# Designing a nanobody against a Frankiaceae DUF3303 protein

The target, a DUF3303 domain-containing protein from Frankiaceae: MATYILCHRHEPAECRFAFAAWRGFDSPLRHGRALASCGRNGQAADARHTIFWTVEAADASAALGYLPAYLTSRTEVVHVAEVPIP

The starting nanobody (VHH): QVQLVESGGGLAKPGGSLRLSCVATGTVSSDSIRGWYRQAPGKDRELVAEIDSDGEALYADSVKGRFTISRDDAKNAVYLQMSDLKSEDTAVYYCNIDVSESLEEFLASRNYWGQGTRVTVSS

Predicted starting complex, target first:
Amino acid sequence: MATYILCHRHEPAECRFAFAAWRGFDSPLRHGRALASCGRNGQAADARHTIFWTVEAADASAALGYLPAYLTSRTEVVHVAEVPIP
Amino acid sequence: QVQLVESGGGLAKPGGSLRLSCVATGTVSSDSIRGWYRQAPGKDRELVAEIDSDGEALYADSVKGRFTISRDDAKNAVYLQMSDLKSEDTAVYYCNIDVSESLEEFLASRNYWGQGTRVTVSS
Repeated sequence: MATYILCHRHEPAECRFAFAAWRGFDSPLRHGRALASCGRNGQAADARHTIFWTVEAADASAALGYLPAYLTSRTEVVHVAEVPIP
Repeated sequence: QVQLVESGGGLAKPGGSLRLSCVATGTVSSDSIRGWYRQAPGKDRELVAEIDSDGEALYADSVKGRFTISRDDAKNAVYLQMSDLKSEDTAVYYCNIDVSESLEEFLASRNYWGQGTRVTVSS
């Protein structure tokens, strides 16, 4: 098992569809909370919206399995570990 | 009380076409957002297409260019024209009508599901 950060991005116009993609999808991430730039967080940005999750998985493919299909193709998977900052 | 009834499923060959229909039995606001989801055997339900009250549609990557969603507010209906069918399109298709008036209500799942219509694409 390793720690991965799922870095999801979508265009502002796709935002509702990206959240609708969760309907009917079975995942431990559902009904939880995530850090996101979309929604009601201030002025509209012209940049893509971002959502981040931290998950434990056997590999990057398994980490993407936490997400519905629409999100997986729009998500970068980053293998991470704690490092000391000097 | 709103109930959604899907129809139009059936057996198709690869490359074939089917047209799915979903009609609500009660009054549904023209502001509603309407969509189609599908669930293949042993898999989770997945979003296929969605159409908003302005007629703007979005599609899953796997169906873009092959499927077209449309709506008829006078008939309380939503449709899915499926073309160039592939074996991976085999699933039960469910319509969803979302009556949420805010992001908070959308996230709280103020929506209705149909009972599903089966589509089988076999070579």

The site includes target residues A13 to F17, F19 to A21, Y70, S73 and R74 in helices, plus R23 to D26 and C38 in loops. It presents both hydrophobic surfaces and charged side chains to the nanobody's framework and three binding loops, CDR1 to CDR3. Residues are numbered sequentially along each chain, without an antibody numbering scheme.

All structures and outcomes here are computed from models of the interface, not measured. Each candidate mutates the working design, the best nanobody so far, and is compared with it.

## The loops along the target helix

What follows from L to F at position 58, Y to W at 59 and L to I at 103? Predicted binding is far weaker, and the starting design stays. Originally, binder L58 rests on target F17, binder Y59 grazes target F17 and Y70, and binder L103 has no lasting contact. The candidate cannot be placed reliably on the target. Two larger neighbors might crowd CDR2, but no contacts are available to test that idea.

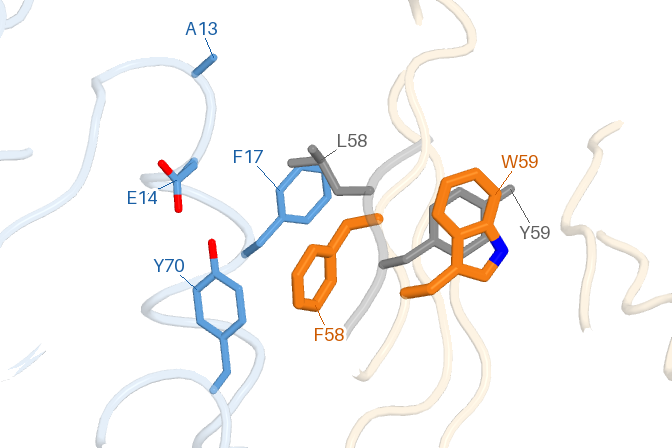
L to F at 58 and Y to W at 59 near target A13, E14, F17 and Y70, with old side chains gray, new ones orange and target residues blue. The close-ups each come from a single predicted structure, whose polar contacts are dashed; the discussion ignores those that don't recur across predictions.

How does the nanobody fare with D to S at position 31, F to Q at 106 and R to Y at 110? The calculation strongly disfavors this candidate, so it is dropped. Binder F106 lies against target R16, F19, A20 and R23, whereas Q106 only brushes target R40. Binder Y110 gains a hydrogen bond to that arginine, position 31 stays out of contact, and framework hydrogen bonds to target G24 and S73 disappear. Losing the aromatic ring plausibly unseats the binder, though the mutations are not separated.

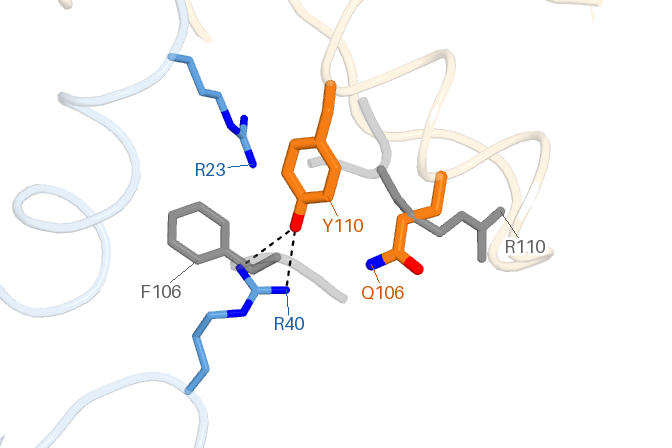
F to Q at 106 and R to Y at 110 with target R23 and R40, the old binder overlaid on the new pose.

What about I to W at position 33, E to D at 56 and L to F at 107? Computed binding goes up, and all three enter the working design. Binder W33 meets target R16 as isoleucine did, but offers a broad ring suited to arginine's flat, charged end. Binder F107 turns a glancing touch on target F19 into packing, and binder D98 now also packs against target R16. Position 56 remains away from the target. Either new ring could contribute.

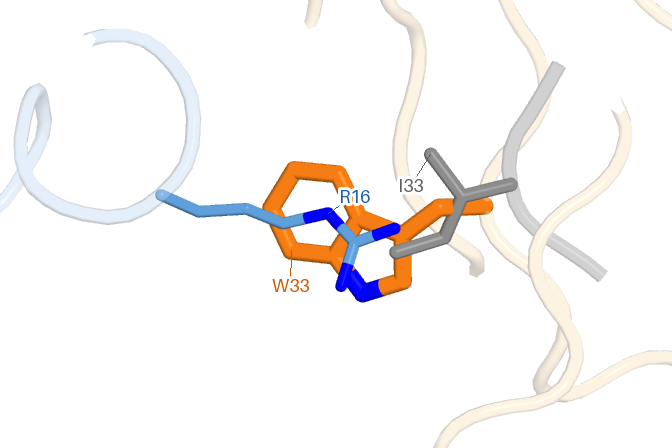
I to W at 33 beside target R16.

Next, what is the effect of E to Y at position 50, L to H at 58 and Y to L at 59? The predicted effect is negative, and none is kept. Binder E50 forms a salt bridge with target R16. Y50 gives this up, packing on target F17 and A20 and hydrogen bonding to target R23. Binder H58 still packs on target F17, and L59 skims it. Tyrosine may be too bulky at 50, but the other mutations could equally be responsible.

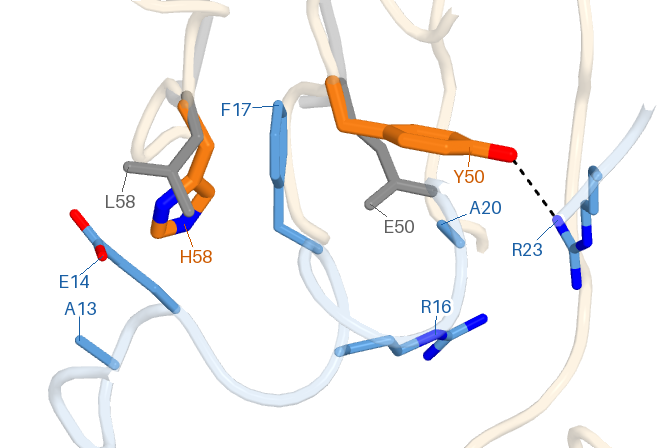
E to Y at 50 and L to H at 58 with target A13, E14, R16, F17, A20 and R23.

## CDR3 and target F19 and R23

Where does a candidate land with Y to H at position 59, F to S at 106 and F to Y at 107? It scores below the working design and is set aside. Binder S106 exchanges the ring's broad packing for a hydrogen bond to target R23, Y107 leaves target F19, and H59 remains peripheral. The backbone hydrogen bond from binder R45 to target G24 also goes. A small polar group seems a poor substitute for covering this surface.

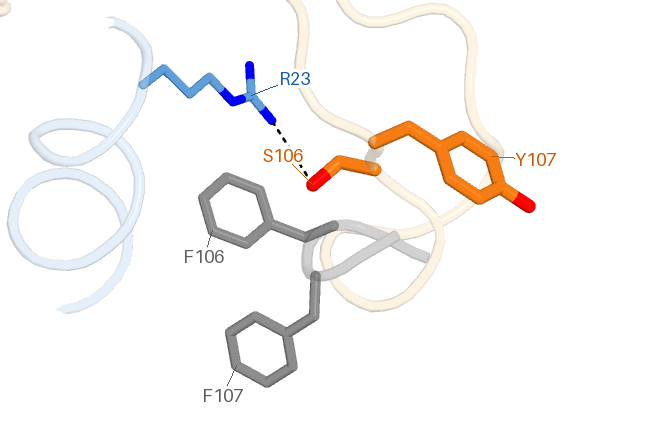
F to S at 106 and F to Y at 107 with target R23, the old binder superimposed on the new pose.

What does F to W at position 106 do alone? Predicted binding is essentially unchanged, and F106 stays. Tryptophan packs only on target R16, without phenylalanine's contacts to target F19, A20 and R23. The contacts do not explain the tie, although a large hydrophobic ring appears to be tolerated.

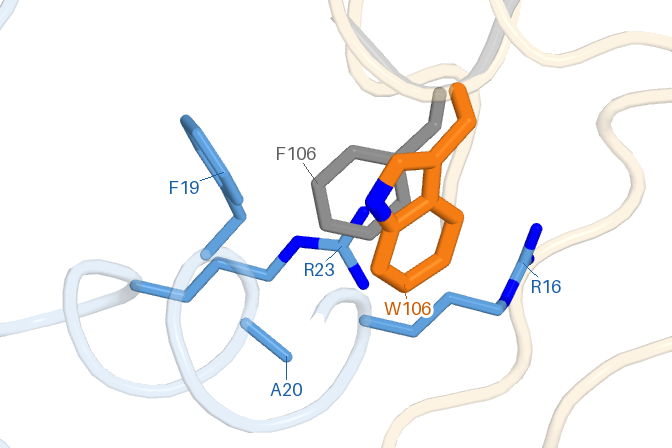
F to W at 106 among target R16, F19, A20 and R23.

And L to Q at position 58, F to Y at 106 and F to L at 107? Computed binding drops sharply, leaving the working design in place. Binder Q58 still meets target F17, and L107 still meets target F19. Binder Y106 keeps target R16, A20 and R23 but loses F19. These modest differences hardly account for the drop. One possibility is that the new amide and hydroxyl are costly to remove from water.

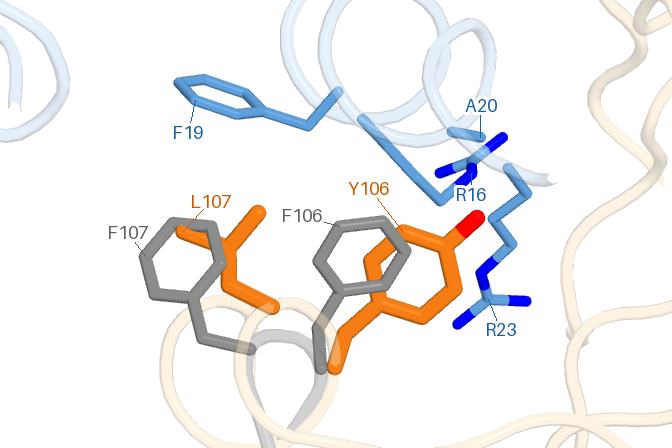
F to Y at 106 and F to L at 107 with target R16, F19, A20 and R23.

## CDR2 and target R16 and F17

How does Y to M at position 59 compare? Predicted binding is weaker, so tyrosine is retained. Methionine keeps the faint touch on target F17 and loses that on Y70, while binder L58 gains packing on target E14. So little direct contact suggests an indirect role for Y59, perhaps in supporting the shape of CDR2.

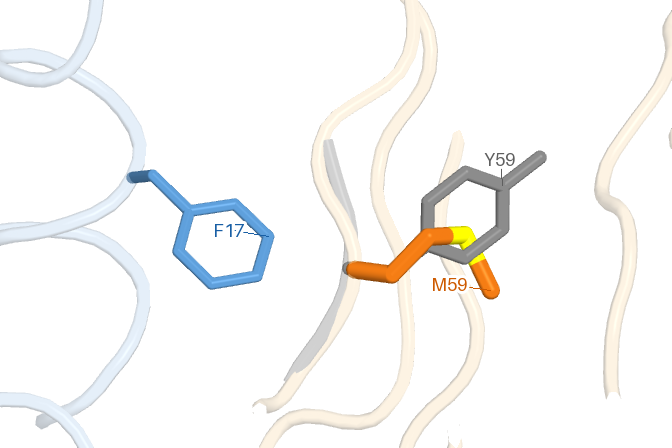
Y to M at 59 near target F17.

What happens next door, with L to M at position 58? The candidate scores level with the working design, which keeps leucine. Methionine preserves packing on target F17 and extends to target E14. Both side chains are flexible and hydrophobic, which probably makes them similarly suitable against an aromatic ring.

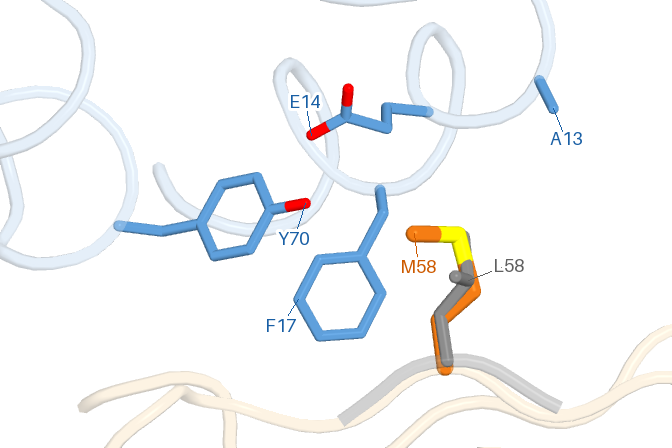
L to M at 58 with target A13, E14, F17 and Y70.

What comes of E to N at position 50? This mutation is favored by the calculation and joins the working design. Binder N50 still packs on target R16 and F17, with a hydrogen bond replacing the salt bridge to R16. Binder D52 now forms that salt bridge, and the backbone of binder D56 also bonds to the arginine. Meanwhile, binder D98 releases target R16, and binder N96 loses its hydrogen bond to target R23. A neutral residue may relieve crowding among acidic groups and let the arginine settle against CDR2.

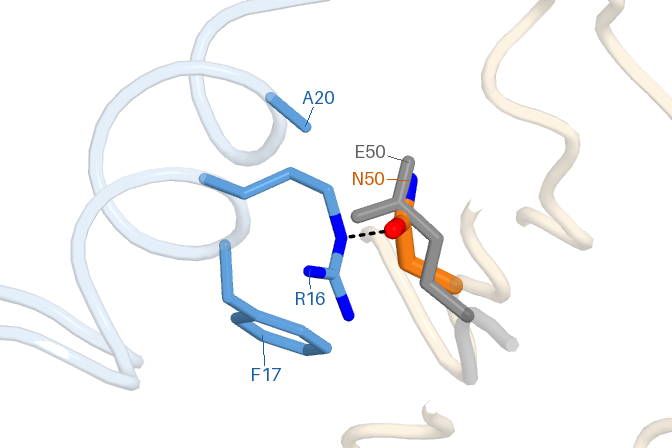
E to N at 50 beside target R16, F17 and A20.

What of L to Y at position 58, Y to F at 59 and S to K at 109? Computed binding goes down, and the mutations are discarded. Binder Y58 keeps target F17 and hydrogen bonds to the backbone of target A13, but loses leucine's packing on target E14 and R16. Binder F59 touches as lightly as tyrosine. Binder K109 forfeits serine's hydrogen bond to target R23, and its positive charge may suit this arginine-rich surface poorly.

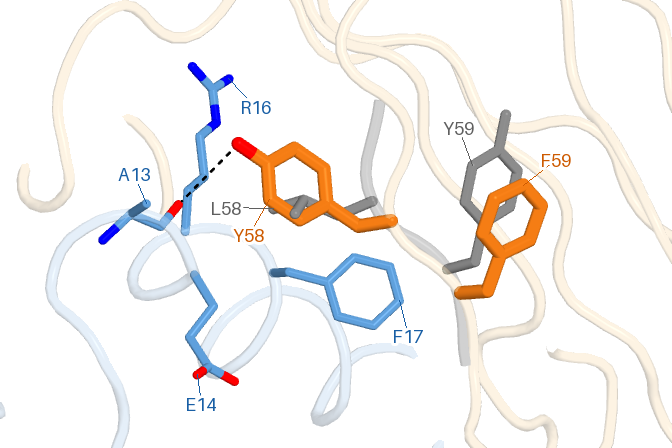
L to Y at 58 and Y to F at 59 with target A13, E14, R16 and F17.

## Across the three loops

How do D to Y at position 52, Y to L at 59 and L to R at 103 turn out? The predicted effect is strongly negative, and the working design stands. Binder Y52 cannot replace aspartate's salt bridge and scarcely reaches target R16. Binder L103, by now nestled against target C15, F19 and C38, becomes an arginine with no stable contact. Binder L59 only grazes target F17. Losing both a charge pair and hydrophobic packing offers a likely explanation.

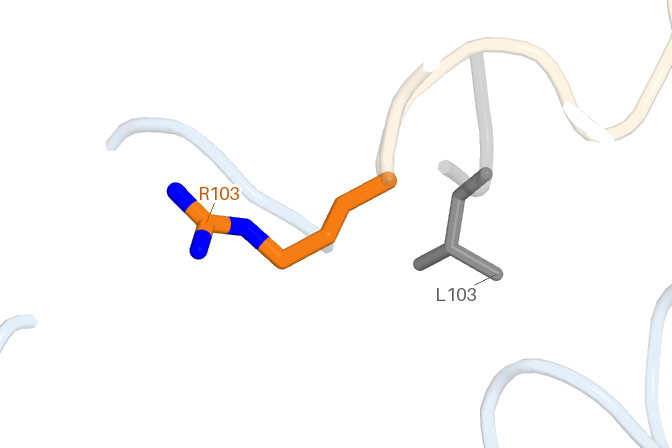
L to R at 103, with the old binder overlaid on the new pose and no target residue near enough to draw.

Does F to L at position 107 matter by itself? The calculation shows no clear preference, so F107 remains. In the working design its ring now only brushes target F19 and H31. Leucine packs on target F19, but binder L103 loses that contact, so the two changes may offset each other.

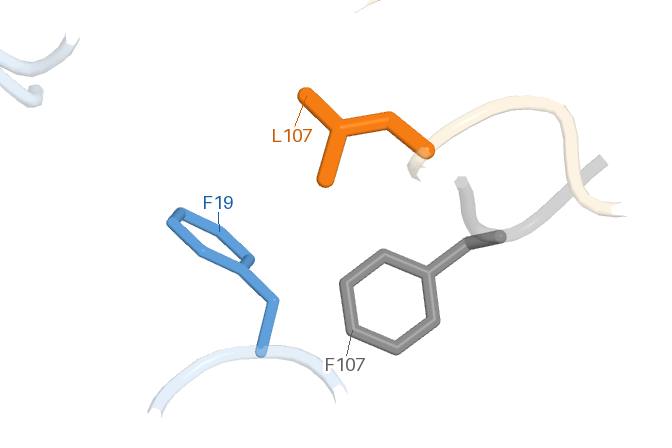
F to L at 107 beside target F19, the old binder superimposed on the new pose.

What results from W to Y at position 33, N to W at 50 and F to D at 106? This candidate scores far below the working design and goes no further. Binder Y33 keeps packing on target R16. Binder W50 adds target A20 but loses the hydrogen bond to R16. Binder D106 abandons target F19, A20 and R23, merely grazing R30. As with glutamine and serine, a polar replacement at 106 accompanies lost packing, although bulk at 50 may also hurt.

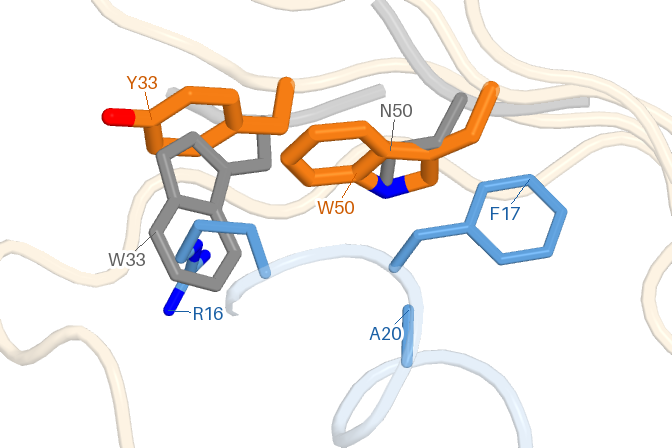
N to W at 50 and W to Y at 33 with target R16, F17 and A20.

How about W to F at position 33, D to L at 56 and N to S at 111? The calculation disfavors the combination, and it is not carried forward. Binder F33 still contacts target R16, but the backbone hydrogen bond from position 56 to that arginine disappears, with L56 just touching target A13. Binder S111 barely reaches target R23, where asparagine packs. Thinner coverage of both arginines may be the cost.

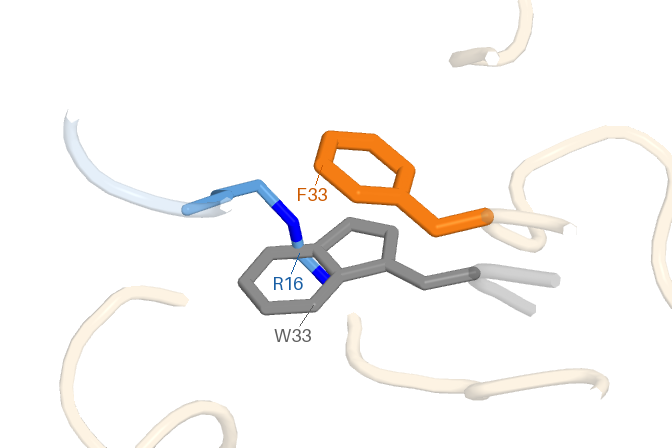
W to F at 33 beside target R16.

What is the outcome of G to L at position 55, A to P at 57 and F to L at 107? Predicted binding is stronger, and this becomes the working design. Binder L55 gains a light touch on target A13, P57 loses alanine's faint contact with target R16, and L107 packs on target F19. Elsewhere, binder W33 reaches target A20, and binder N96 and D98 gain contacts with target R23, while N50 loses its hydrogen bond to target R16. Since the mutation at 107 is neutral alone, the CDR2 pair probably contributes, perhaps by stiffening the loop.

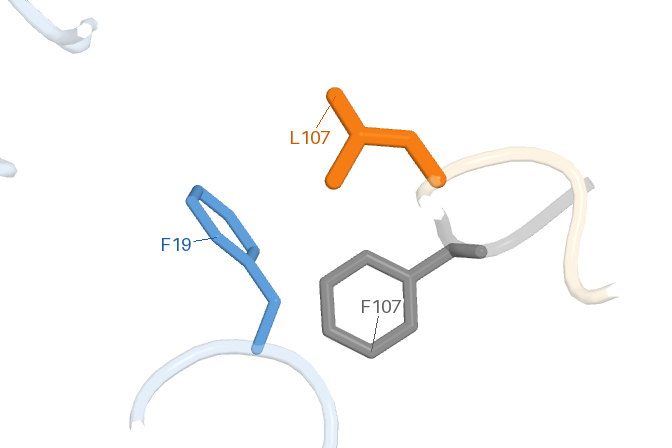
F to L at 107 near target F19, the old binder overlaid on the new pose.

## The whole interface

This last candidate is the best overall, with a confidently modelled interface and far stronger predicted binding than the start. It carries binder W33, N50, L55, D56, P57 and L107.

Its sequence: QVQLVESGGGLAKPGGSLRLSCVATGTVSSDSWRGWYRQAPGKDRELVANIDSDLDPLYADSVKGRFTISRDDAKNAVYLQMSDLKSEDTAVYYCNIDVSESLEEFLASRNYWGQGTRVTVSS

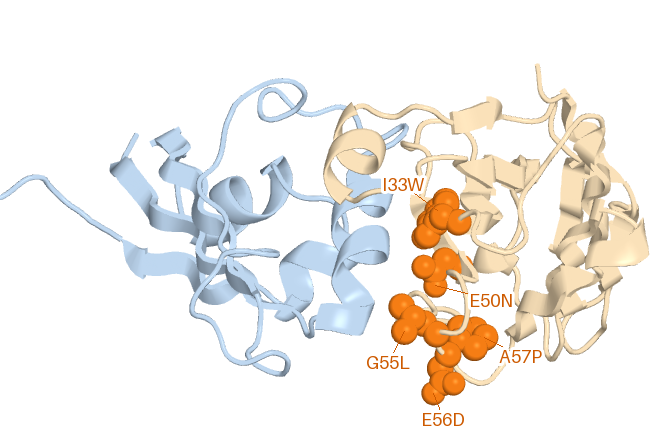
The final complex, with the target pale blue, the binder pale orange and side chains that differ from the start as orange spheres.

The predictions favor hydrophobic cover for the target helix: binder F106 across target R16, F19, A20 and R23, with tryptophan tolerated; leucine or methionine at binder 58 against target F17; and leucine or phenylalanine at binder 107 near target F19. The best design also places binder W33 on target R16 and A20, and binder L103 on target C15.

For the target's arginines, the favored arrangement pairs binder D52 with R16 and binder D98 with R23, with neutral asparagine preferred to glutamate at binder 50. Binder N96 and N111 also hold target R23. The framework, never mutated here, supplies the rest: Y37, L47 and W113 meet the target between F17 and R23, D44 and R45 bond to the target's loop backbone, and D61 engages target S73 and R74.

The calculations argue against replacing binder Y59, despite its slight contact. They also caution against polar residues at binder 106, bulky rings at 50 or 52, and positive charges at 103 or 109, though these appear only in combination with other mutations.